The target is a DUF296 domain-containing protein from a Candidatus Diapherotrites archaeon.

Target sequence: MVKKNNRSSVIKTGGIMEELHSRICGEKAIEQVLTIQLEDDDDILECLKKAMRESGIEKGKIIEVRGFWKEGMMNYFLKNQYKSRKTLGIEKITAGSGKFAKEGNDFIGDLHIVTKIGNQLLNGSLLEGKTSGELSIKVKFCRFLEAKTQKTGDSLNSFSP

Starting binder sequence: DREDALTELLAQVFEAAYDSDDDDEADDYADKIAEKSGGYGGVFDLDNLTAEILEAAIDFARYILGAPDDDEKIKVLEELLEEIQ

Predicted starting complex, target first:
């Protein structure tokens, strides 16, 4: 009786609900921000991916890019086409965003920037480029806590779920 | 400086439109700016700045970003708006 009703609603009751409840209670996700500081002449995409890999990030959201770049190229959309533009010299990155996900031993994703080149403000994907001076990138990601190390109120005080 | 304040605000409009998951608040402001500038998506020519575009960007700061009335960057842009009207 219980098995049959729980099987119809068991996808969410009986054994399945107990399993989902245990995972929610035993696994807590915390949101963290990784700040990556790049130095002059660093390859922007290479260093970003290296930092995410070394930090164990599986999915990351770029929430800030601040600095200057050079020797680069970006994609942008204009009149139903993607076009590319090279930096003219040292350009300021005014904003940045994007999402990256680990696939195998690599990261697949897009680093979207807004930058001024000449008298035009462009927004699009950074394809390649190096920092000029210091450049920082902030990456937001979720980390799952293993098991609770101690059952105290402190574990709930670490981060918002 | 005025150019920095303008480009930072326009960049926030463009990034909000890019980053919205079908949320059309930011898209509406980006479309308004694109429509009035004659631009399409990925590029904005700063020589095409008009009072209408600047006003839309300031409205975005106030309505979407929640900038207070005494925001220093907004004050700089309001002075620019007065000069080009």
């Amino acid at each position: 009786m219980v098995k049959k009703n729980n099987r119809s609603s068991v996808i969410k009751t009986g054994g399945i609900m107990e399993e989902l409840h245990s995972r929610i209670c035993g696994e807590k996700a915390i949101e963290q921000v990784l700040t990556i500081q790049l130095e002059d002449d660093d390859d922007i995409l290479e260093c970003l991916k290296k930092a995410m890999r070394e930090s164990g990030i599986e999915k990351g959201k770029i929430i800030e890019v601040r600095g200057f770049w050079k020797e680069g190229m970006m994609n942008y959309f204009l009149k139903n086409q993607y076009k590319s533009r090279k930096t003219l010299g040292i350009e300021k990155i005014t904003a940045g965003s994007g999402k990256f996900a680990k696939e195998g031993n690599d990261f697949i994703g897009d680093l979207h920037i807004v930058t001024k080149i000449g008298n035009q403000l462009l927004n699009g994907s950074l394809l390649e480029g190096k920092t000029s001076g210091e450049l920082s990138i902030k990456v937001k990601f979720c980390r799952f806590l293993e098991a609770k190390t101690q059952k105290t109120g402190d574990s709930l005080n670490s981060f918002s779920p | 400086d005025r150019e920095d304040a303008l480009t930072e605000l326009l960049a926030q409009v463009f990034e909000a439109a890019y980053d919205s998951d079908d949320d059309d608040e930011a898209d509406d402001y980006a479309d308004k700016i694109a429509e009035k500038s004659g631009g399409y998506g990925g590029v904005f020519d700063l020589d095409n700045l008009t009072a209408e575009i600047l006003e839309a960007a300031i409205d975005f700061a106030r309505y979407i970003l929640g900038a207070p009335d005494d925001d220093e960057k907004i004050k700089v842009l309001e002075e620019l708006l007065e000069e080009i009207q």

All structures and changes in binding described here were computed, not measured.

The Glu8Lys variant was predicted to bind the target less strongly than its parent, the starting design. Glu8, on the binder's first helix, had formed a salt bridge with target Lys92 and packed against Thr94. Lysine lost the bridge and only grazed Thr94, while binder Thr7 lost contact with target Leu121. Placing a positive charge near Lys92 probably turned attraction into repulsion.

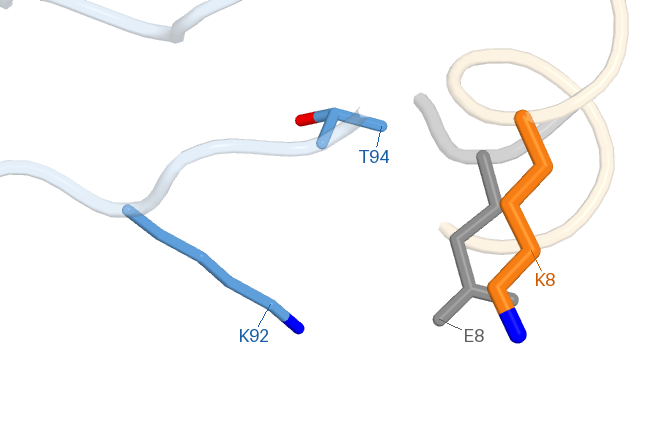
Glu8Lys is shown with target Lys92 and Thr94, with the old side chain gray, the new one orange and target residues blue. Only one of the repeated predictions is pictured each time, with dashes for its possible hydrogen bonds; the text counts only contacts that most of the models share.

For Glu3Asp/Asp45Asn, predicted binding was lower than the parent's. Glu3, in the first helix, had paired with target Lys116, whereas the shorter aspartate found no lasting partner. On the binder's strand, Asn45 still rested against target Gln120 and added a hydrogen bond to it. The lost salt bridge was a plausible cause, although neither mutation was tried alone.

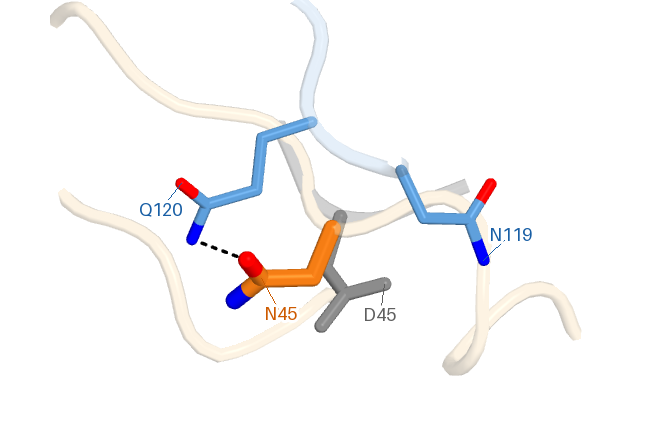
Asp45Asn is shown with target Asn119 and Gln120.

The Val43His variant was dropped, with far worse predicted binding. Val43, on the binder's strand, had nestled among target Tyr76, Leu78, Gln120 and Leu122. Histidine kept these neighbors and hydrogen-bonded to Gln120, but binder Asp45 lost its contact with that residue. A larger, polar ring probably suited this mostly hydrophobic patch poorly.

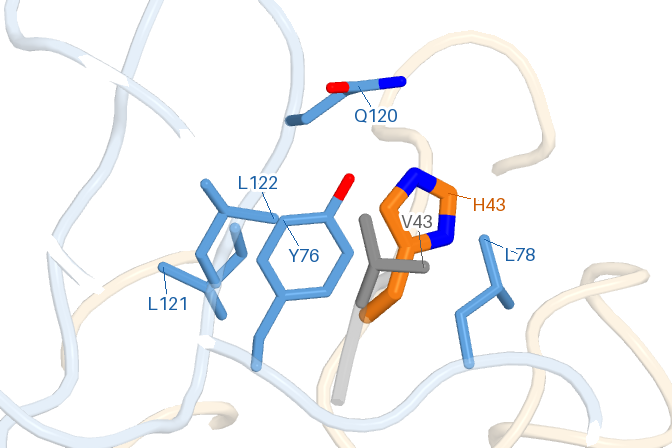
Val43His is shown with target Tyr76, Leu78, Gln120 and Leu122.

The binder bearing Thr7Val/Glu15Gln was predicted to engage the target about as tightly as the parent did. In the first helix, residue 7 exchanged contact with target Leu121 for Thr94. Glu15 had lain against target Ala95, Gly96 and Val114 and hydrogen-bonded to Ser97 and His112. Glutamine instead touched Ala95 and Ser97 and bonded to the Gly96 backbone, while binder Asp19 gained a hydrogen bond to Ser97. Gains and losses may have balanced, and the parent was kept.

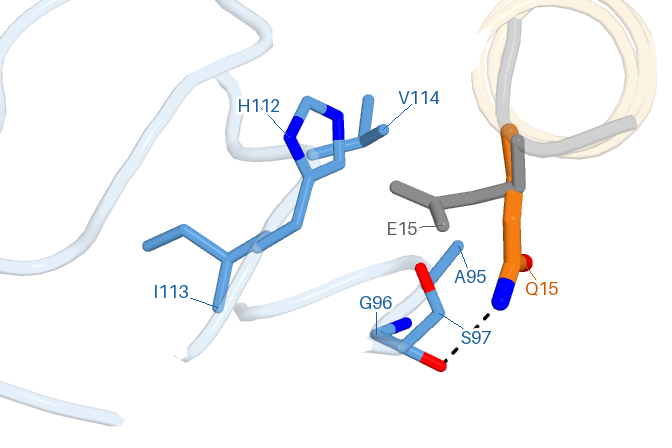
Glu15Gln is shown with target Ala95, Gly96, Ser97, His112 and Val114.

Val43Ser greatly weakened predicted binding. Serine touched target Tyr76 and hydrogen-bonded to Gln120, but lost valine's contacts with Leu78 and Leu122, and binder Asp45 again left Gln120. With both a smaller and a larger polar residue faring badly, the site appeared to favor compact hydrophobic packing over an extra hydrogen bond.

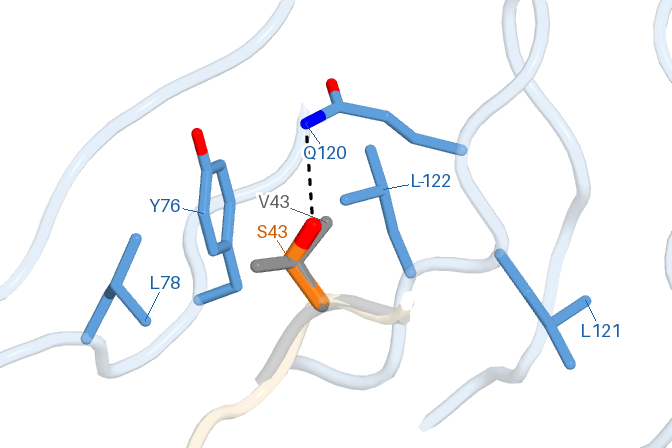
Val43Ser is shown with target Tyr76, Leu78, Gln120 and Leu122.

The Glu15Arg variant was predicted to bind about as strongly as the parent and was not adopted. Arginine lay along target Ala95, Gly96 and Ser97, giving up glutamate's hydrogen bonds and its Val114 contact, and binder Asp19 again bonded to Ser97. Tolerance of a charge reversal suggested that the negative charge at position 15 contributed little overall.

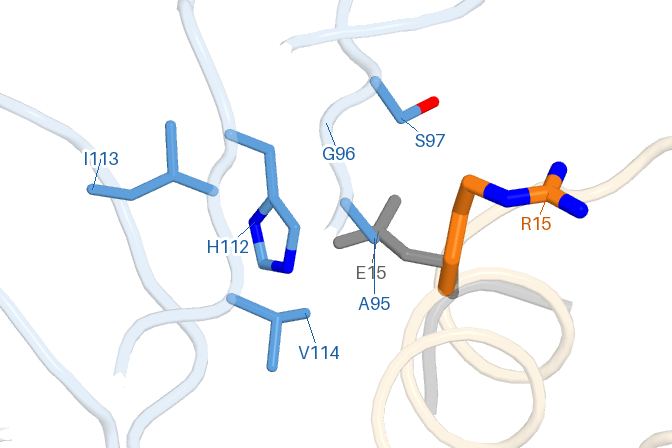
Glu15Arg is shown with target Ala95, Gly96, Ser97, His112 and Val114.

For Asp4Asn/Asp19Glu, predicted binding was roughly steady, so the parent remained. Asp4, in the first helix, had only brushed target Lys92, and asparagine made no persistent contact. Farther along the helix, Glu19 preserved the salt bridge with target Lys61 and also touched Ser97. Binder Tyr40 picked up target Lys79, but these additions brought no clear benefit.

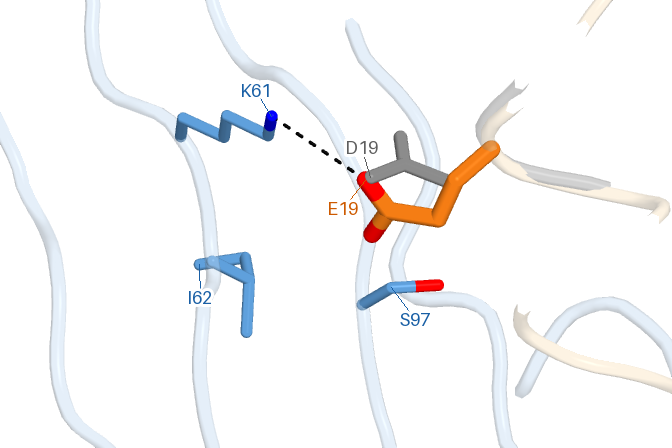
Asp19Glu is shown with target Lys61, Ile62 and Ser97.

The Phe14Gln/Leu46Ile variant was discarded, as its predicted binding was far worse. In the parent, Phe14 on the first helix had packed against target Leu121 and Asn123. Leu46, just past the binder's strand, had touched target Lys116 and Asn119 and shared a backbone hydrogen bond with the latter. The variant could not be placed reliably on the target, so its contacts were unknown. Losing the aromatic ring or branching the chain next to the backbone at position 46 could have been responsible.

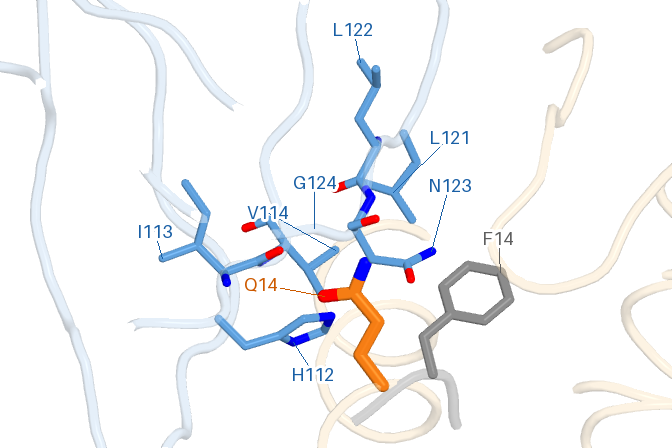
Phe14Gln is shown with the variant laid onto the parent's pose, near target Val114, Leu121 and Asn123.

The binder bearing Glu15Ile was predicted to engage the target more tightly than the parent did, and became the new parent. Isoleucine gave up glutamate's hydrogen bonds but packed across target Ala95, Gly96, Ser97 and Val114. Binder Tyr18 gained contact with target Gly98, and Asp19 bonded to Ser97. That bond had also appeared with glutamine and arginine without a net gain, so the likelier advantage was a nonpolar side chain covering these small residues while still reaching Val114.

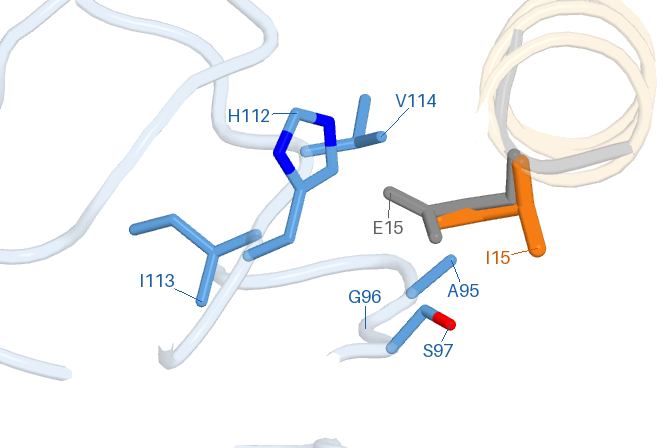
Glu15Ile is shown with target Ala95, Gly96, Ser97, His112 and Val114.

Gly42Tyr/Val43His weakened predicted binding relative to the new parent. Gly42, in the loop leading into the binder's strand, had made backbone hydrogen bonds with target Phe77 and Asn123. Tyrosine lost them and only skimmed Leu121 and Asn123. His43 retained target Leu122 but not Tyr76 or Gln120, and binder Asp45 also lost Gln120. Together the mutations appeared to loosen the strand's pairing with the target.

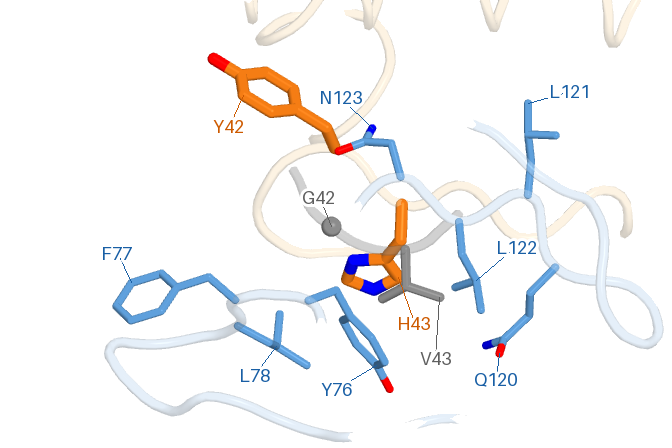
Gly42Tyr/Val43His is shown with target Tyr76, Phe77, Gln120, Leu122 and Asn123.

The Ile84Leu variant was predicted to bind about as strongly as the parent and was not carried forward. Neither side chain at this position in the fourth helix made lasting contact with the target, so a conservative swap had little to act on.

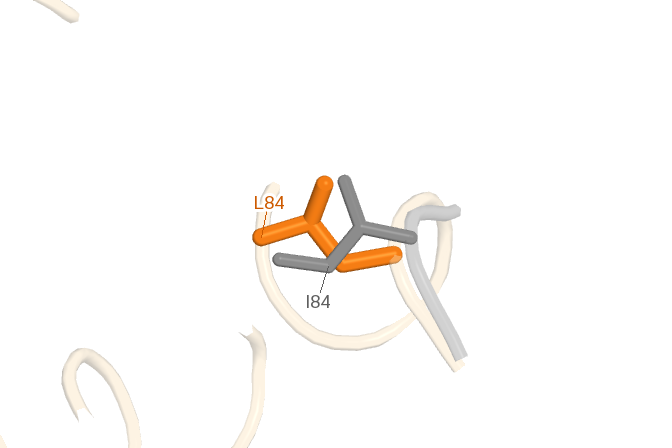
Ile84Leu is shown with no target residue close enough to be drawn.

For Gly42Tyr alone, predicted binding was lower. Tyrosine packed against target Phe77 and Asn123 and kept the backbone hydrogen bond to Asn123, but lost the one to Phe77. A new salt bridge from binder Glu8 to target Arg66 and a contact from binder Tyr40 to target Lys79 did not compensate. Glycine's small size and flexibility probably let the two backbones meet more closely.

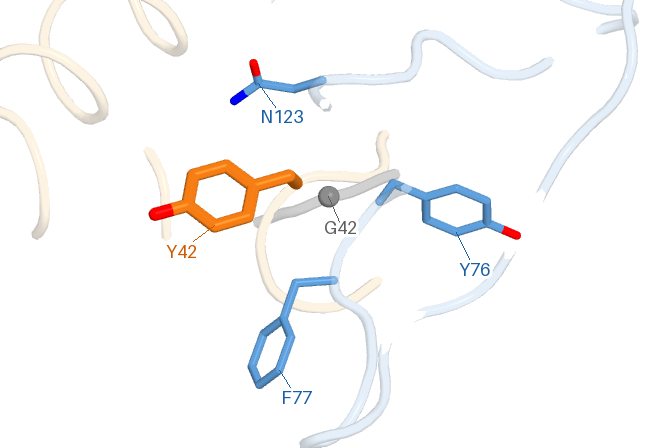
Gly42Tyr is shown with target Tyr76, Phe77 and Asn123.

The Asp23Thr/Val43His variant was set aside, with worse predicted binding. Loop residue 23 had no stable target contact before or after. His43 kept target Tyr76, Gln120 and Leu122 as neighbors and hydrogen-bonded to Gln120, while binder Asp45 lost that contact. The resemblance to the single Val43His mutation pointed to histidine as the likely cause.

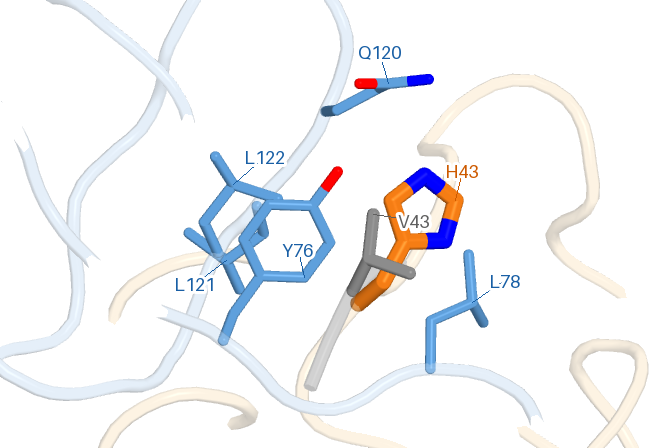
Val43His is shown with target Tyr76, Leu78, Gln120 and Leu122.

The binder bearing Leu10Val/Asp47Asn was predicted to engage the target more tightly than the parent did, and replaced it. In the first helix, the smaller Val10 still touched target Leu121. In the loop after the strand, Asn47 packed against target Asn119 where aspartate had hydrogen-bonded to it. Binder Phe44 gained packing against Leu121, and Tyr40 against target Lys79. Valine may have made room for Phe44, but the gain could not be assigned to either mutation.

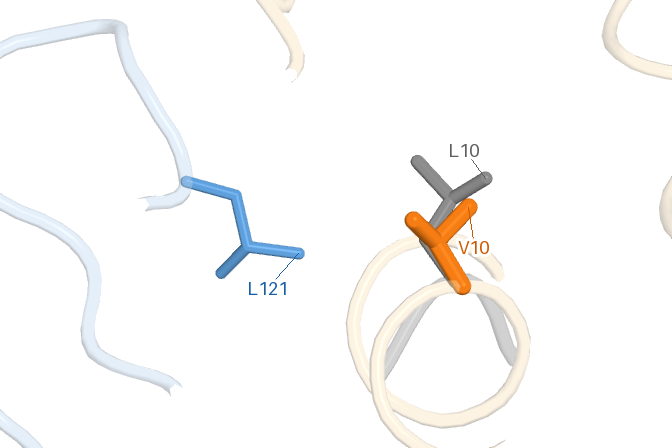
Leu10Val is shown with target Leu121.

Val43His weakened predicted binding in this parent too. Histidine touched target Tyr76, Gln120 and Leu122 and again hydrogen-bonded to Gln120, but lost valine's contact with Leu78. Binder Asp45 stayed on Gln120 this time, so a poor fit of the polar ring itself was the more consistent explanation.

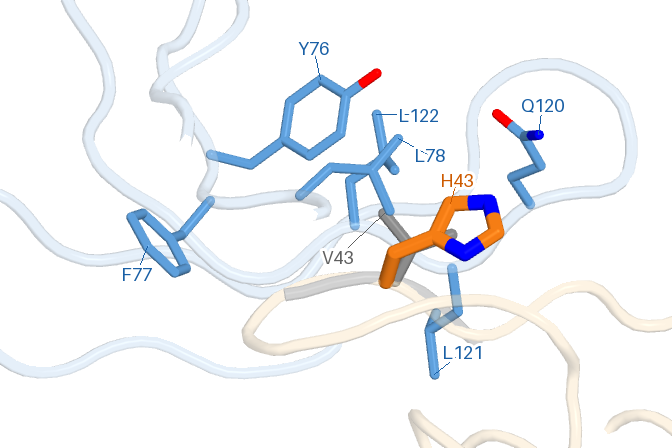
Val43His is shown with target Tyr76, Leu78, Gln120 and Leu122.

The best design carried Leu10Val/Glu15Ile/Asp47Asn and was predicted to bind far better than the starting design, with a confidently modelled interface.

Final binder sequence: DREDALTELVAQVFIAAYDSDDDDEADDYADKIAEKSGGYGGVFDLNNLTAEILEAAIDFARYILGAPDDDEKIKVLEELLEEIQ

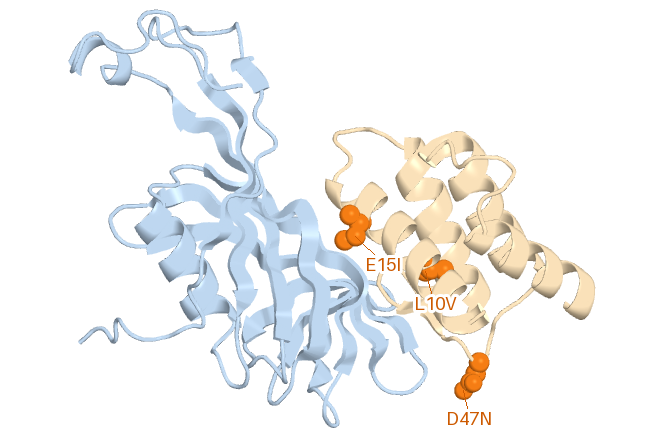
The final complex is shown with the target pale blue, the binder pale orange and side chains that differ from the start as orange spheres.

Overall, the predictions favored a binder that paired a short strand with the target and laid a helix alongside it. Binder residues 42, 44 and 46 supplied backbone hydrogen bonds to target Phe77, Asn123, Leu121 and Asn119. Glycine was preferred to tyrosine at 42, and position 43 favored compact, hydrophobic valine against target Tyr76, Leu78 and Leu122.

On the helix, the predictions favored nonpolar isoleucine at 15, over target Ala95 to Ser97 and Val114. Binder Val10 and Phe44 against target Leu121, together with Asn47 against Asn119, were part of the best combination, and Phe14 and Leu46 were best left intact on the evidence of their joint mutation. Acidic residues suited the flanking target lysines, with binder Glu3 reaching Lys116 and either aspartate or glutamate at 19 reaching Lys61. The changes to avoid were polar residues at 43, bulk at 42, a positive charge at 8 and, less certainly, a shorter acid at 3.